Interviewer: The target is a DUF4352 domain-containing protein from Flavobacterium.

Its sequence: MKTILPYLVLMIVTIGQTDTLTTTRTYSFQNHSQLNTETIDYIQLVFKKGAIIKGKYYGNDDNIHFVADIKLKNTSQKDELSFTLHNYKFCDELSSPFKKIKCSKIENPPFEEAGEPTFSGDIIQDQIKLRRGFYYYQSRFDSMNFTLVKEE

The starting minibinder: MTREERKEQLYAELIVLDRELNRLATRLAYLKQQDPGDPDNRQAIADTEAEIEAVKAAFFEVNAQYDAV

Predicted structure:
Amino acid sequence: MKTILPYLVLMIVTIGQTDTLTTTRTYSFQNHSQLNTETIDYIQLVFKKGAIIKGKYYGNDDNIHFVADIKLKNTSQKDELSFTLHNYKFCDELSSPFKKIKCSKIENPPFEEAGEPTFSGDIIQDQIKLRRGFYYYQSRFDSMNFTLVKEE
Amino acid sequence: MTREERKEQLYAELIVLDRELNRLATRLAYLKQQDPGDPDNRQAIADTEAEIEAVKAAFFEVNAQYDAV
Repeated sequence: MKTILPYLVLMIVTIGQTDTLTTTRTYSFQNHSQLNTETIDYIQLVFKKGAIIKGKYYGNDDNIHFVADIKLKNTSQKDELSFTLHNYKFCDELSSPFKKIKCSKIENPPFEEAGEPTFSGDIIQDQIKLRRGFYYYQSRFDSMNFTLVKEE
Repeated sequence: MTREERKEQLYAELIVLDRELNRLATRLAYLKQQDPGDPDNRQAIADTEAEIEAVKAAFFEVNAQYDAV
């Protein structure tokens, strides 16, 4: 009696599934005081075959909550990020990747006068060392260090 | 104060002003999605626009000082 056949079928199914596997990493940044969680930002990135295939930015400040799509620039490499934000939505409560929140598309994107903010940075294990270009003089930047808070 | 300490201080001031500009730009976008017929909303928009201009002027002044060090 052969028991190899069930094991072989399991191996085949497992091999097929690895070609579609994605990893989602969520990072957070406290942009004001550590005592106020309503000023926390999140970056969520989806990886497939070691490449970032999409992402979202969750912003919270001054009781204004938004989510936006991350649009990667074509100069991005494995451990380097370069992106802008697109498709902004305003949210009724704290913008978070961890729960469903009602968010509505905006008609007029922010930053029209100065252009969309640019971001560049490095992914180093459990951190994103991000640089947000200044509203004016985009060659200068504000540093925003995001820390990994969930991987799934 | 050394030249490098003054540059660091001025750059820290630029960061504060830049954070204010980002906050105000987001607030302005939010307000512009509210009821355009509401006179309180129109006043809030005008006030935010005026604050942006004041912070912008302060930013360029500090930036000129930073460049001059």

Designer: All structures and binding effects here come from computation, not measurement.

Interviewer: What does the binder mutation N22S do?

Designer: N22, in helix 1, rests against target F111 and R132. With serine, predicted binding is much weaker. S22 only grazes R132, so it is probably too short to fill the space.

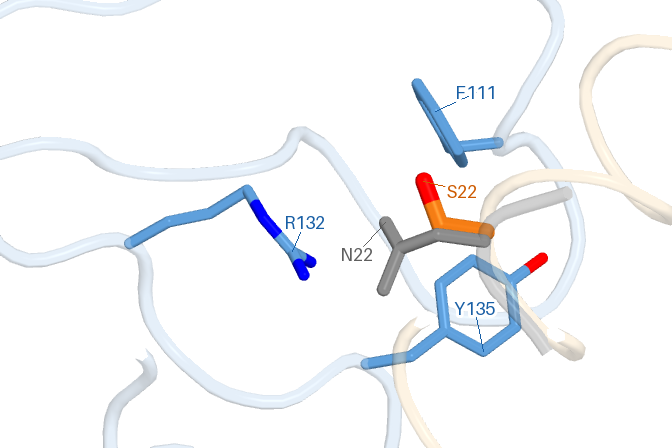
N22S near target F111, R132 and Y135, with the old side chain gray, the new one orange and target residues blue. Each close-up shows one of several predicted models, with close polar atoms joined by dashes; the discussion ignores those that don't recur across predictions.

Interviewer: And T26I, on the starting design?

Designer: T26, a turn further along, just brushes target I64, F90, P110 and F111. Predicted binding is stronger, making this the current lead. Isoleucine settles against target F66, P110 and F111, a nonpolar patch that likely prefers hydrocarbon to threonine's hydroxyl.

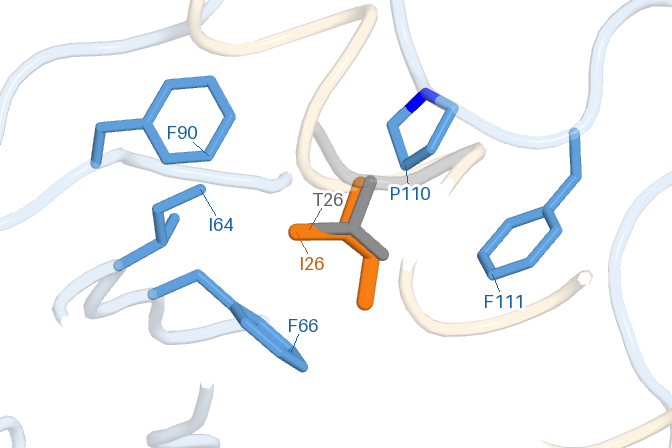
T26I among target I64, F66, F90, P110 and F111.

Interviewer: What about L14M/N22R/A25F, all in helix 1?

Designer: L14 touches target F134, N22 meets target F111 and R132, and A25 touches target F111 and Y135. This design has stronger predicted binding and becomes the current lead. M14 keeps the same partner. R22 forms salt bridges with target D41 and D61 and lies against F66 and Y135, while F25 spreads across target P110, F111, A114, Y135 and Y136. Charge pairing and aromatic burial could both help, though no single mutation can be credited.

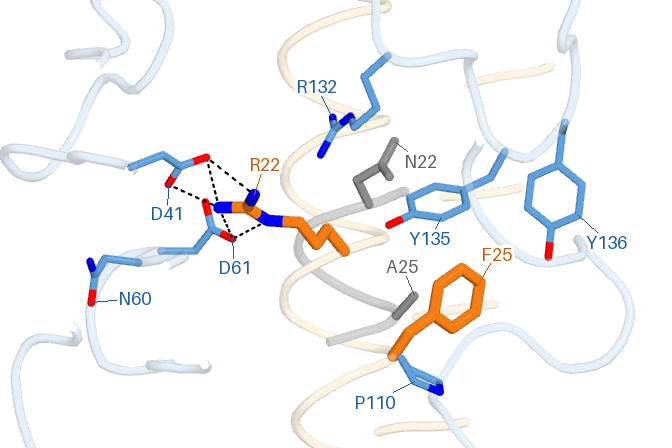
N22R and A25F with target D41, D61, P110, Y135 and Y136.

Interviewer: How does Y11R/D18R/F25N fare?

Designer: In helix 1, Y11 touches target F134 and R140 and hydrogen-bonds to the F141 backbone. D18 pairs with target R132, touches F134 and bonds to the Y135 backbone. F25 covers the patch around target F111. Predicted binding is far weaker. There is no reliable bound structure to inspect, but placing arginines near target R132 and R140 while removing aromatic rings may be responsible.

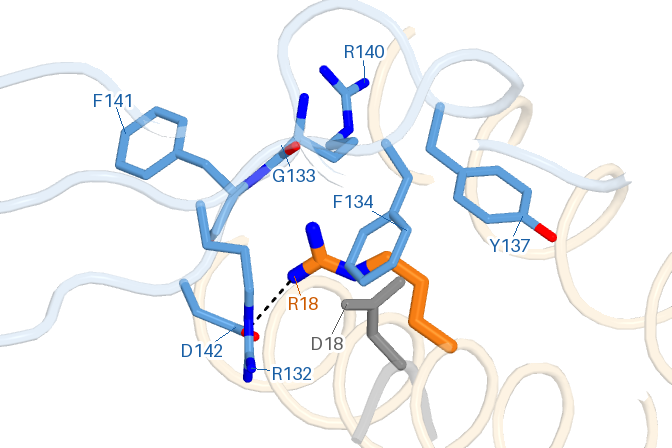
D18R near target R132, F134, R140 and D142.

Interviewer: What happens with A29Y?

Designer: A29, late in helix 1, sits against target P110. Tyrosine makes predicted binding much weaker. It reaches target Y88, F90, I106, P109 and P110, but binder I15, R19 and R23 each lose a contact. The ring may wedge the helix out of position.

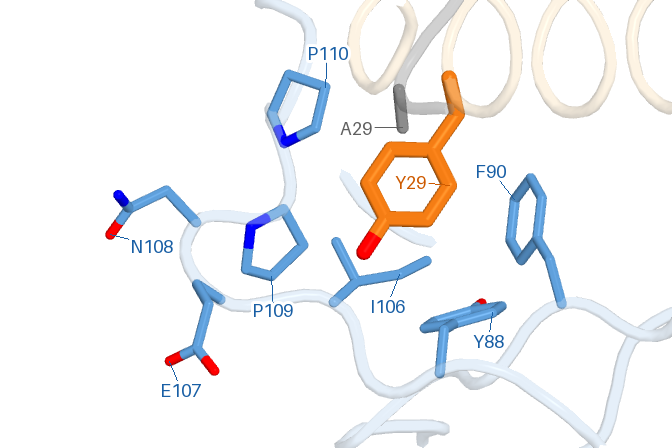
A29Y with target Y88, F90, I106, P109 and P110.

Interviewer: And V16P/R27Y/F59L?

Designer: In helix 1, V16 skims target S33 and R27 leans on target I64. In helix 2, F59 touches target F134, Y136 and Y137. Predicted binding is stronger, so all three mutations join the current lead. P16 has no consistent partner, Y27 stays on target I64, and L59 keeps only target Y137, which binder F60 now touches too. These contacts don't explain the gain, especially as proline usually strains a helix.

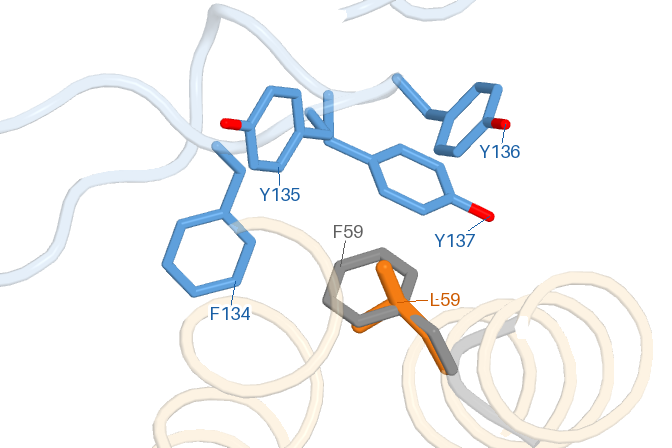
F59L beside target F134, Y135, Y136 and Y137.

Interviewer: What comes of Q33D/F60R/N63A?

Designer: Q33, ending helix 1, hydrogen-bonds to the backbone of target K105 and E107 and touches I106. In helix 2, F60 lies on target Y136 and Y137, while N63 touches target Y137 and bonds to R140. The result is much weaker predicted binding. D33 holds only target E107, R60 finds no stable partner, and A63 loses the hydrogen bond. Any of these losses could contribute.

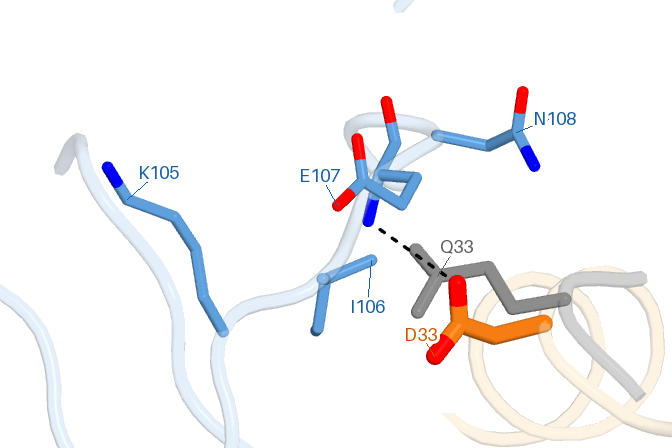
Q33D beside target K105, I106, E107 and N108.

Interviewer: What does L21I do?

Designer: L21, midway along helix 1, nestles against target Y135 and Y136. Predicted binding is weaker. Isoleucine touches both tyrosines too, so the contacts offer no clear explanation; branching nearer the backbone may fit less well.

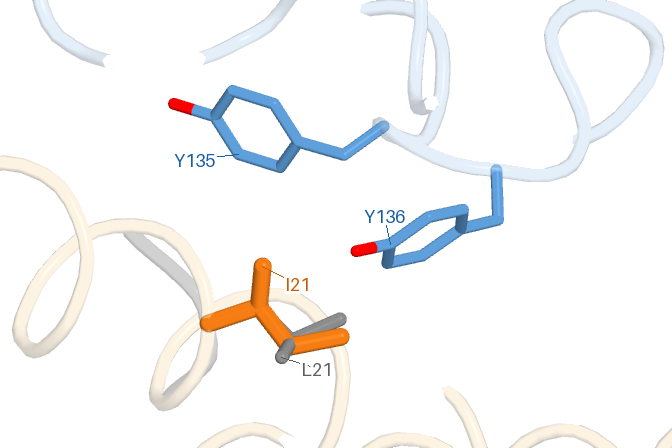
L21I with target Y135 and Y136.

Interviewer: And F25N/Y27R/Q33N?

Designer: F25 spans the patch around target F111 and Y135, Y27 touches target I64, and Q33 holds the target backbone at K105 and E107. Here predicted binding is far weaker. N25 retains only target F111, R27 stays on target I64, and N33 bonds to the backbone of target E107 and N108. Losing the ring at 25 is a plausible cause, though it isn't isolated.

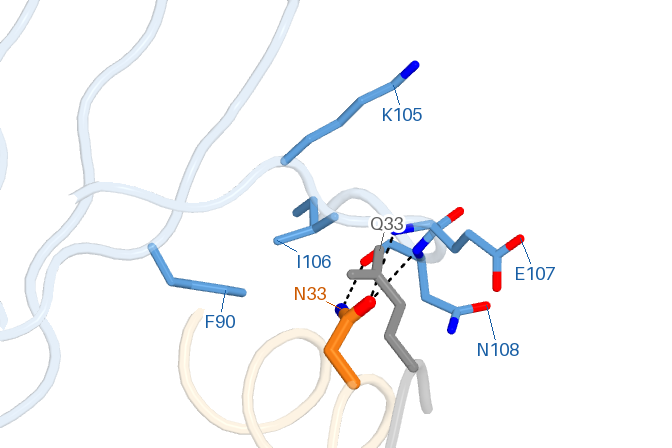
Q33N near target F90, K105, I106, E107 and N108.

Interviewer: How about D18M/L21I/F60H?

Designer: D18 bonds to target R132 and the Y135 backbone, L21 touches target Y135 and Y136, and F60 touches target Y136 and Y137. Predicted binding becomes much weaker. M18 lies on target F134 and Y135 without either polar bond, I21 keeps only target Y135, and H60 hydrogen-bonds to target Y137. The drop exceeds that of L21I alone, suggesting a further cost at 18, 60 or both.

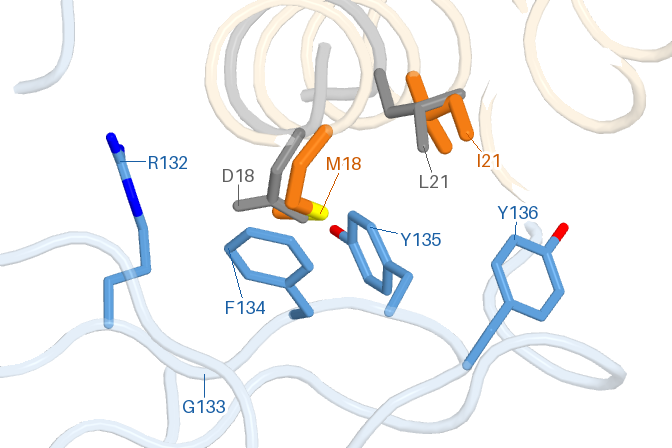
D18M and L21I with target R132, F134, Y135 and Y136.

Interviewer: What happens with M14L/R22F/F25A?

Designer: M14 touches target F134, R22 pairs with target D41 and D61, and F25 covers the patch around target F111. Predicted binding is weaker than for the current lead. L14 keeps its partner. F22 meets target F66, F111, P117 and R132 but cannot form salt bridges, and A25 reaches only target F111. The new packing apparently doesn't repay those losses.

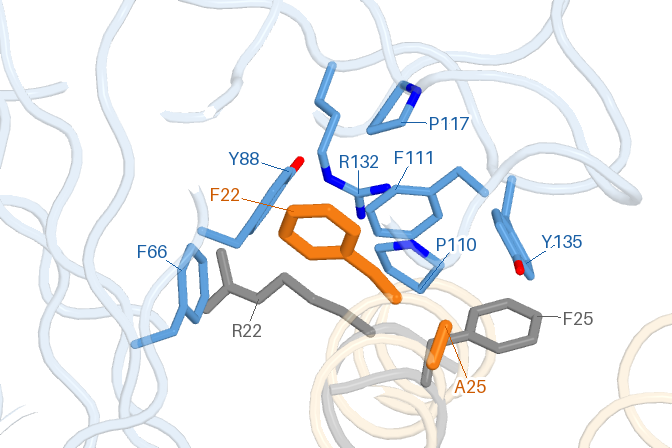
R22F and F25A among target F66, P110, F111, P117, R132 and Y135.

Interviewer: And with A29L/Q33M/N63I?

Designer: A29 touches target P110, Q33 bonds to the backbone of target K105 and E107, and N63 bonds to target R140. The design is predicted to bind much more weakly. L29 meets target F90 and F111, M33 target F90 and I106, and I63 target Y137. Those hydrogen bonds vanish, as does the bridge from binder R22 to target D61. Lost polar bonds or crowding at 29 could be responsible.

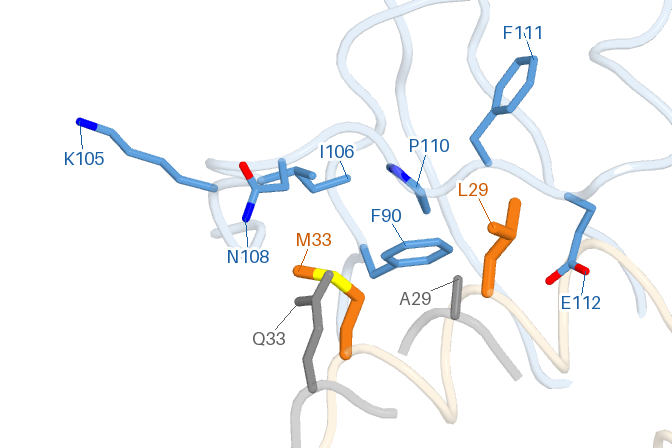
Q33M and A29L near target F90, K105, I106, P110 and F111.

Interviewer: How does R22S/Y27E/K56N compare?

Designer: R22 bridges to target D41 and D61, and Y27 rests on target I64. K56, in helix 2, pairs with target E113 and touches Y136. Predicted binding is far weaker. S22 hydrogen-bonds to target Y135, E27 touches target I64 and F90, and N56 keeps only target Y136. Removing salt bridges while adding negative charge probably suits this acidic surface poorly.

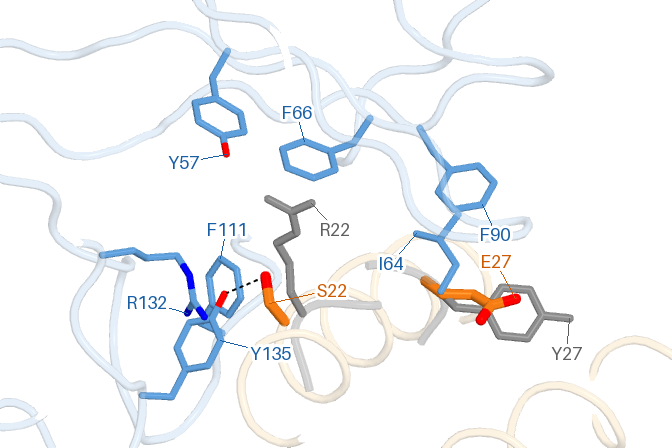
R22S and Y27E with target I64, F66, F90, R132 and Y135.

Interviewer: What about K32R?

Designer: K32, late in helix 1, forms a salt bridge with target E112. Predicted binding is about the same, and the current lead keeps lysine. Arginine makes no lasting contact, which suggests that this bridge contributes little.

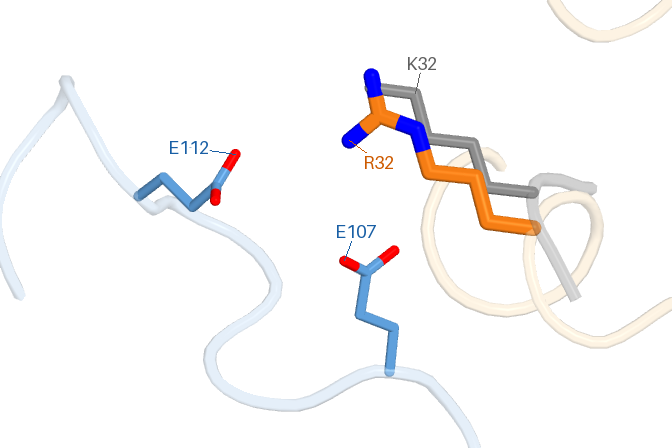
K32R near target E107 and E112.

Interviewer: And L21G?

Designer: L21 sits against target Y135 and Y136. Glycine gives much weaker predicted binding. It hardly reaches Y135, and binder F60 loses target Y136 too. It likely leaves a cavity and may loosen the helix.

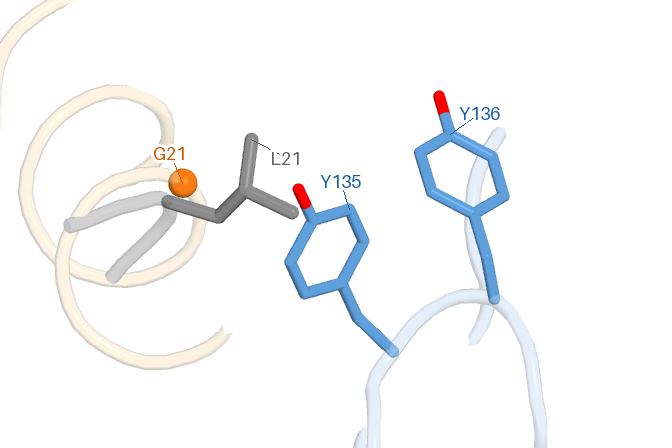
L21G beside target Y135 and Y136.

Interviewer: What does R23K do?

Designer: R23, in helix 1, touches target D61 and I64. Predicted binding is essentially unchanged, so arginine stays. Lysine keeps both contacts and adds a salt bridge to target D62, perhaps offset by the cost of shedding water.

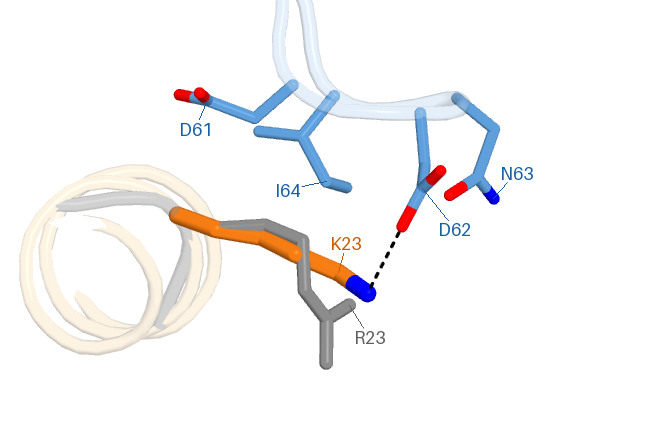
R23K with target D61, D62, N63 and I64.

Interviewer: How does I26M fare?

Designer: In the current lead, I26 contacts target I64, F66, Y88, F90 and P110. With methionine, predicted binding is weaker. It gains target F111 but loses I64 and P110. A compact, branched hydrocarbon may fill this pocket better than a flexible chain.

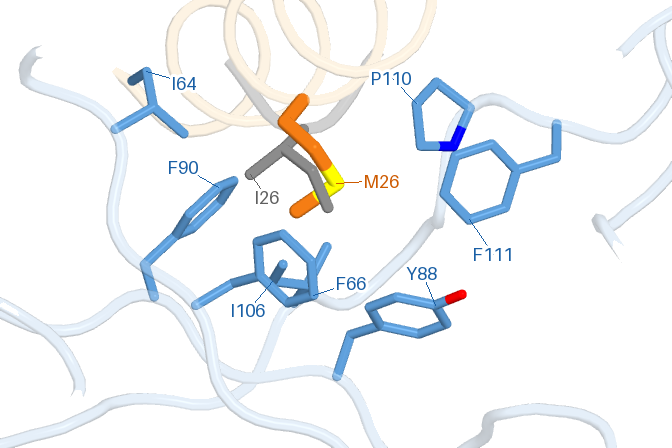
I26M among target I64, F66, Y88, F90, P110 and F111.

Interviewer: And D18N/R22N/F25W?

Designer: D18 pairs with target R132, R22 with target D41 and D61, and F25 lies across the patch around target F111. Predicted binding comes out weaker. Both asparagines hydrogen-bond to target Y135, but the salt bridges are gone. W25 keeps phenylalanine's partners and adds a bond to the target P110 backbone. The missing charges seem the likelier cause, although tryptophan's bulk may also matter.

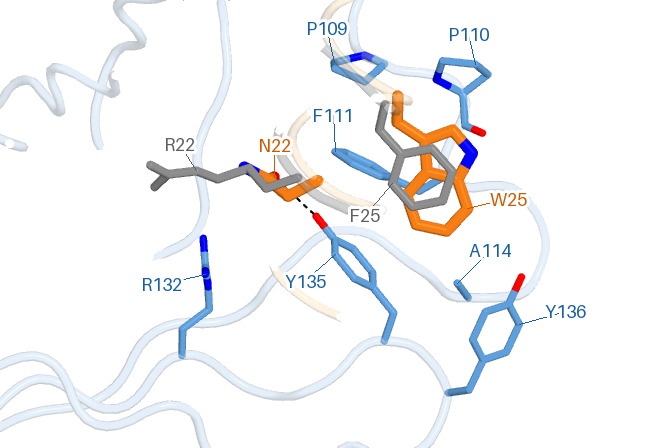
F25W and R22N with target P110, F111, A114, R132, Y135 and Y136.

Interviewer: Which design is best overall?

Designer: The one carrying L14M/V16P/N22R/A25F/T26I/R27Y/F59L. Its predicted binding is much stronger than the starting design's, and its interface is modelled with confidence.

Its sequence: MTREERKEQLYAEMIPLDRELRRLFIYLAYLKQQDPGDPDNRQAIADTEAEIEAVKAALFEVNAQYDAV

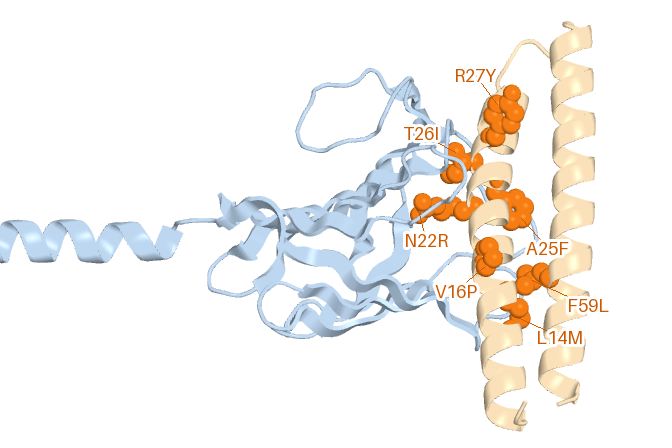
The final complex, with the target pale blue, the binder pale orange and side chains that differ from the start as orange spheres.

Interviewer: What does this target want from a binder?

Designer: The predictions favor a nonpolar center on helix 1: leucine at 21 against target Y135 and Y136, isoleucine at 26 by target F66 and P110, and a small residue at 29. Single mutations support each of these.

Combined mutations point, less directly, to phenylalanine at 25 and to specific polar partners: aspartate at 18 for target R132, arginine at 22 for target D41 and D61, and glutamine at 33 for the target backbone at K105 and E107. On helix 2, they favor lysine at 56 for target E113, phenylalanine at 60 for target Y136 and Y137, and asparagine at 63 for target R140. Binder positions 23 and 32 accept either lysine or arginine.

The predictions argue against bulk at 29, shrinking 21, 22 or 25, and trading the polar bonds at 18, 22 and 33 for extra nonpolar contact.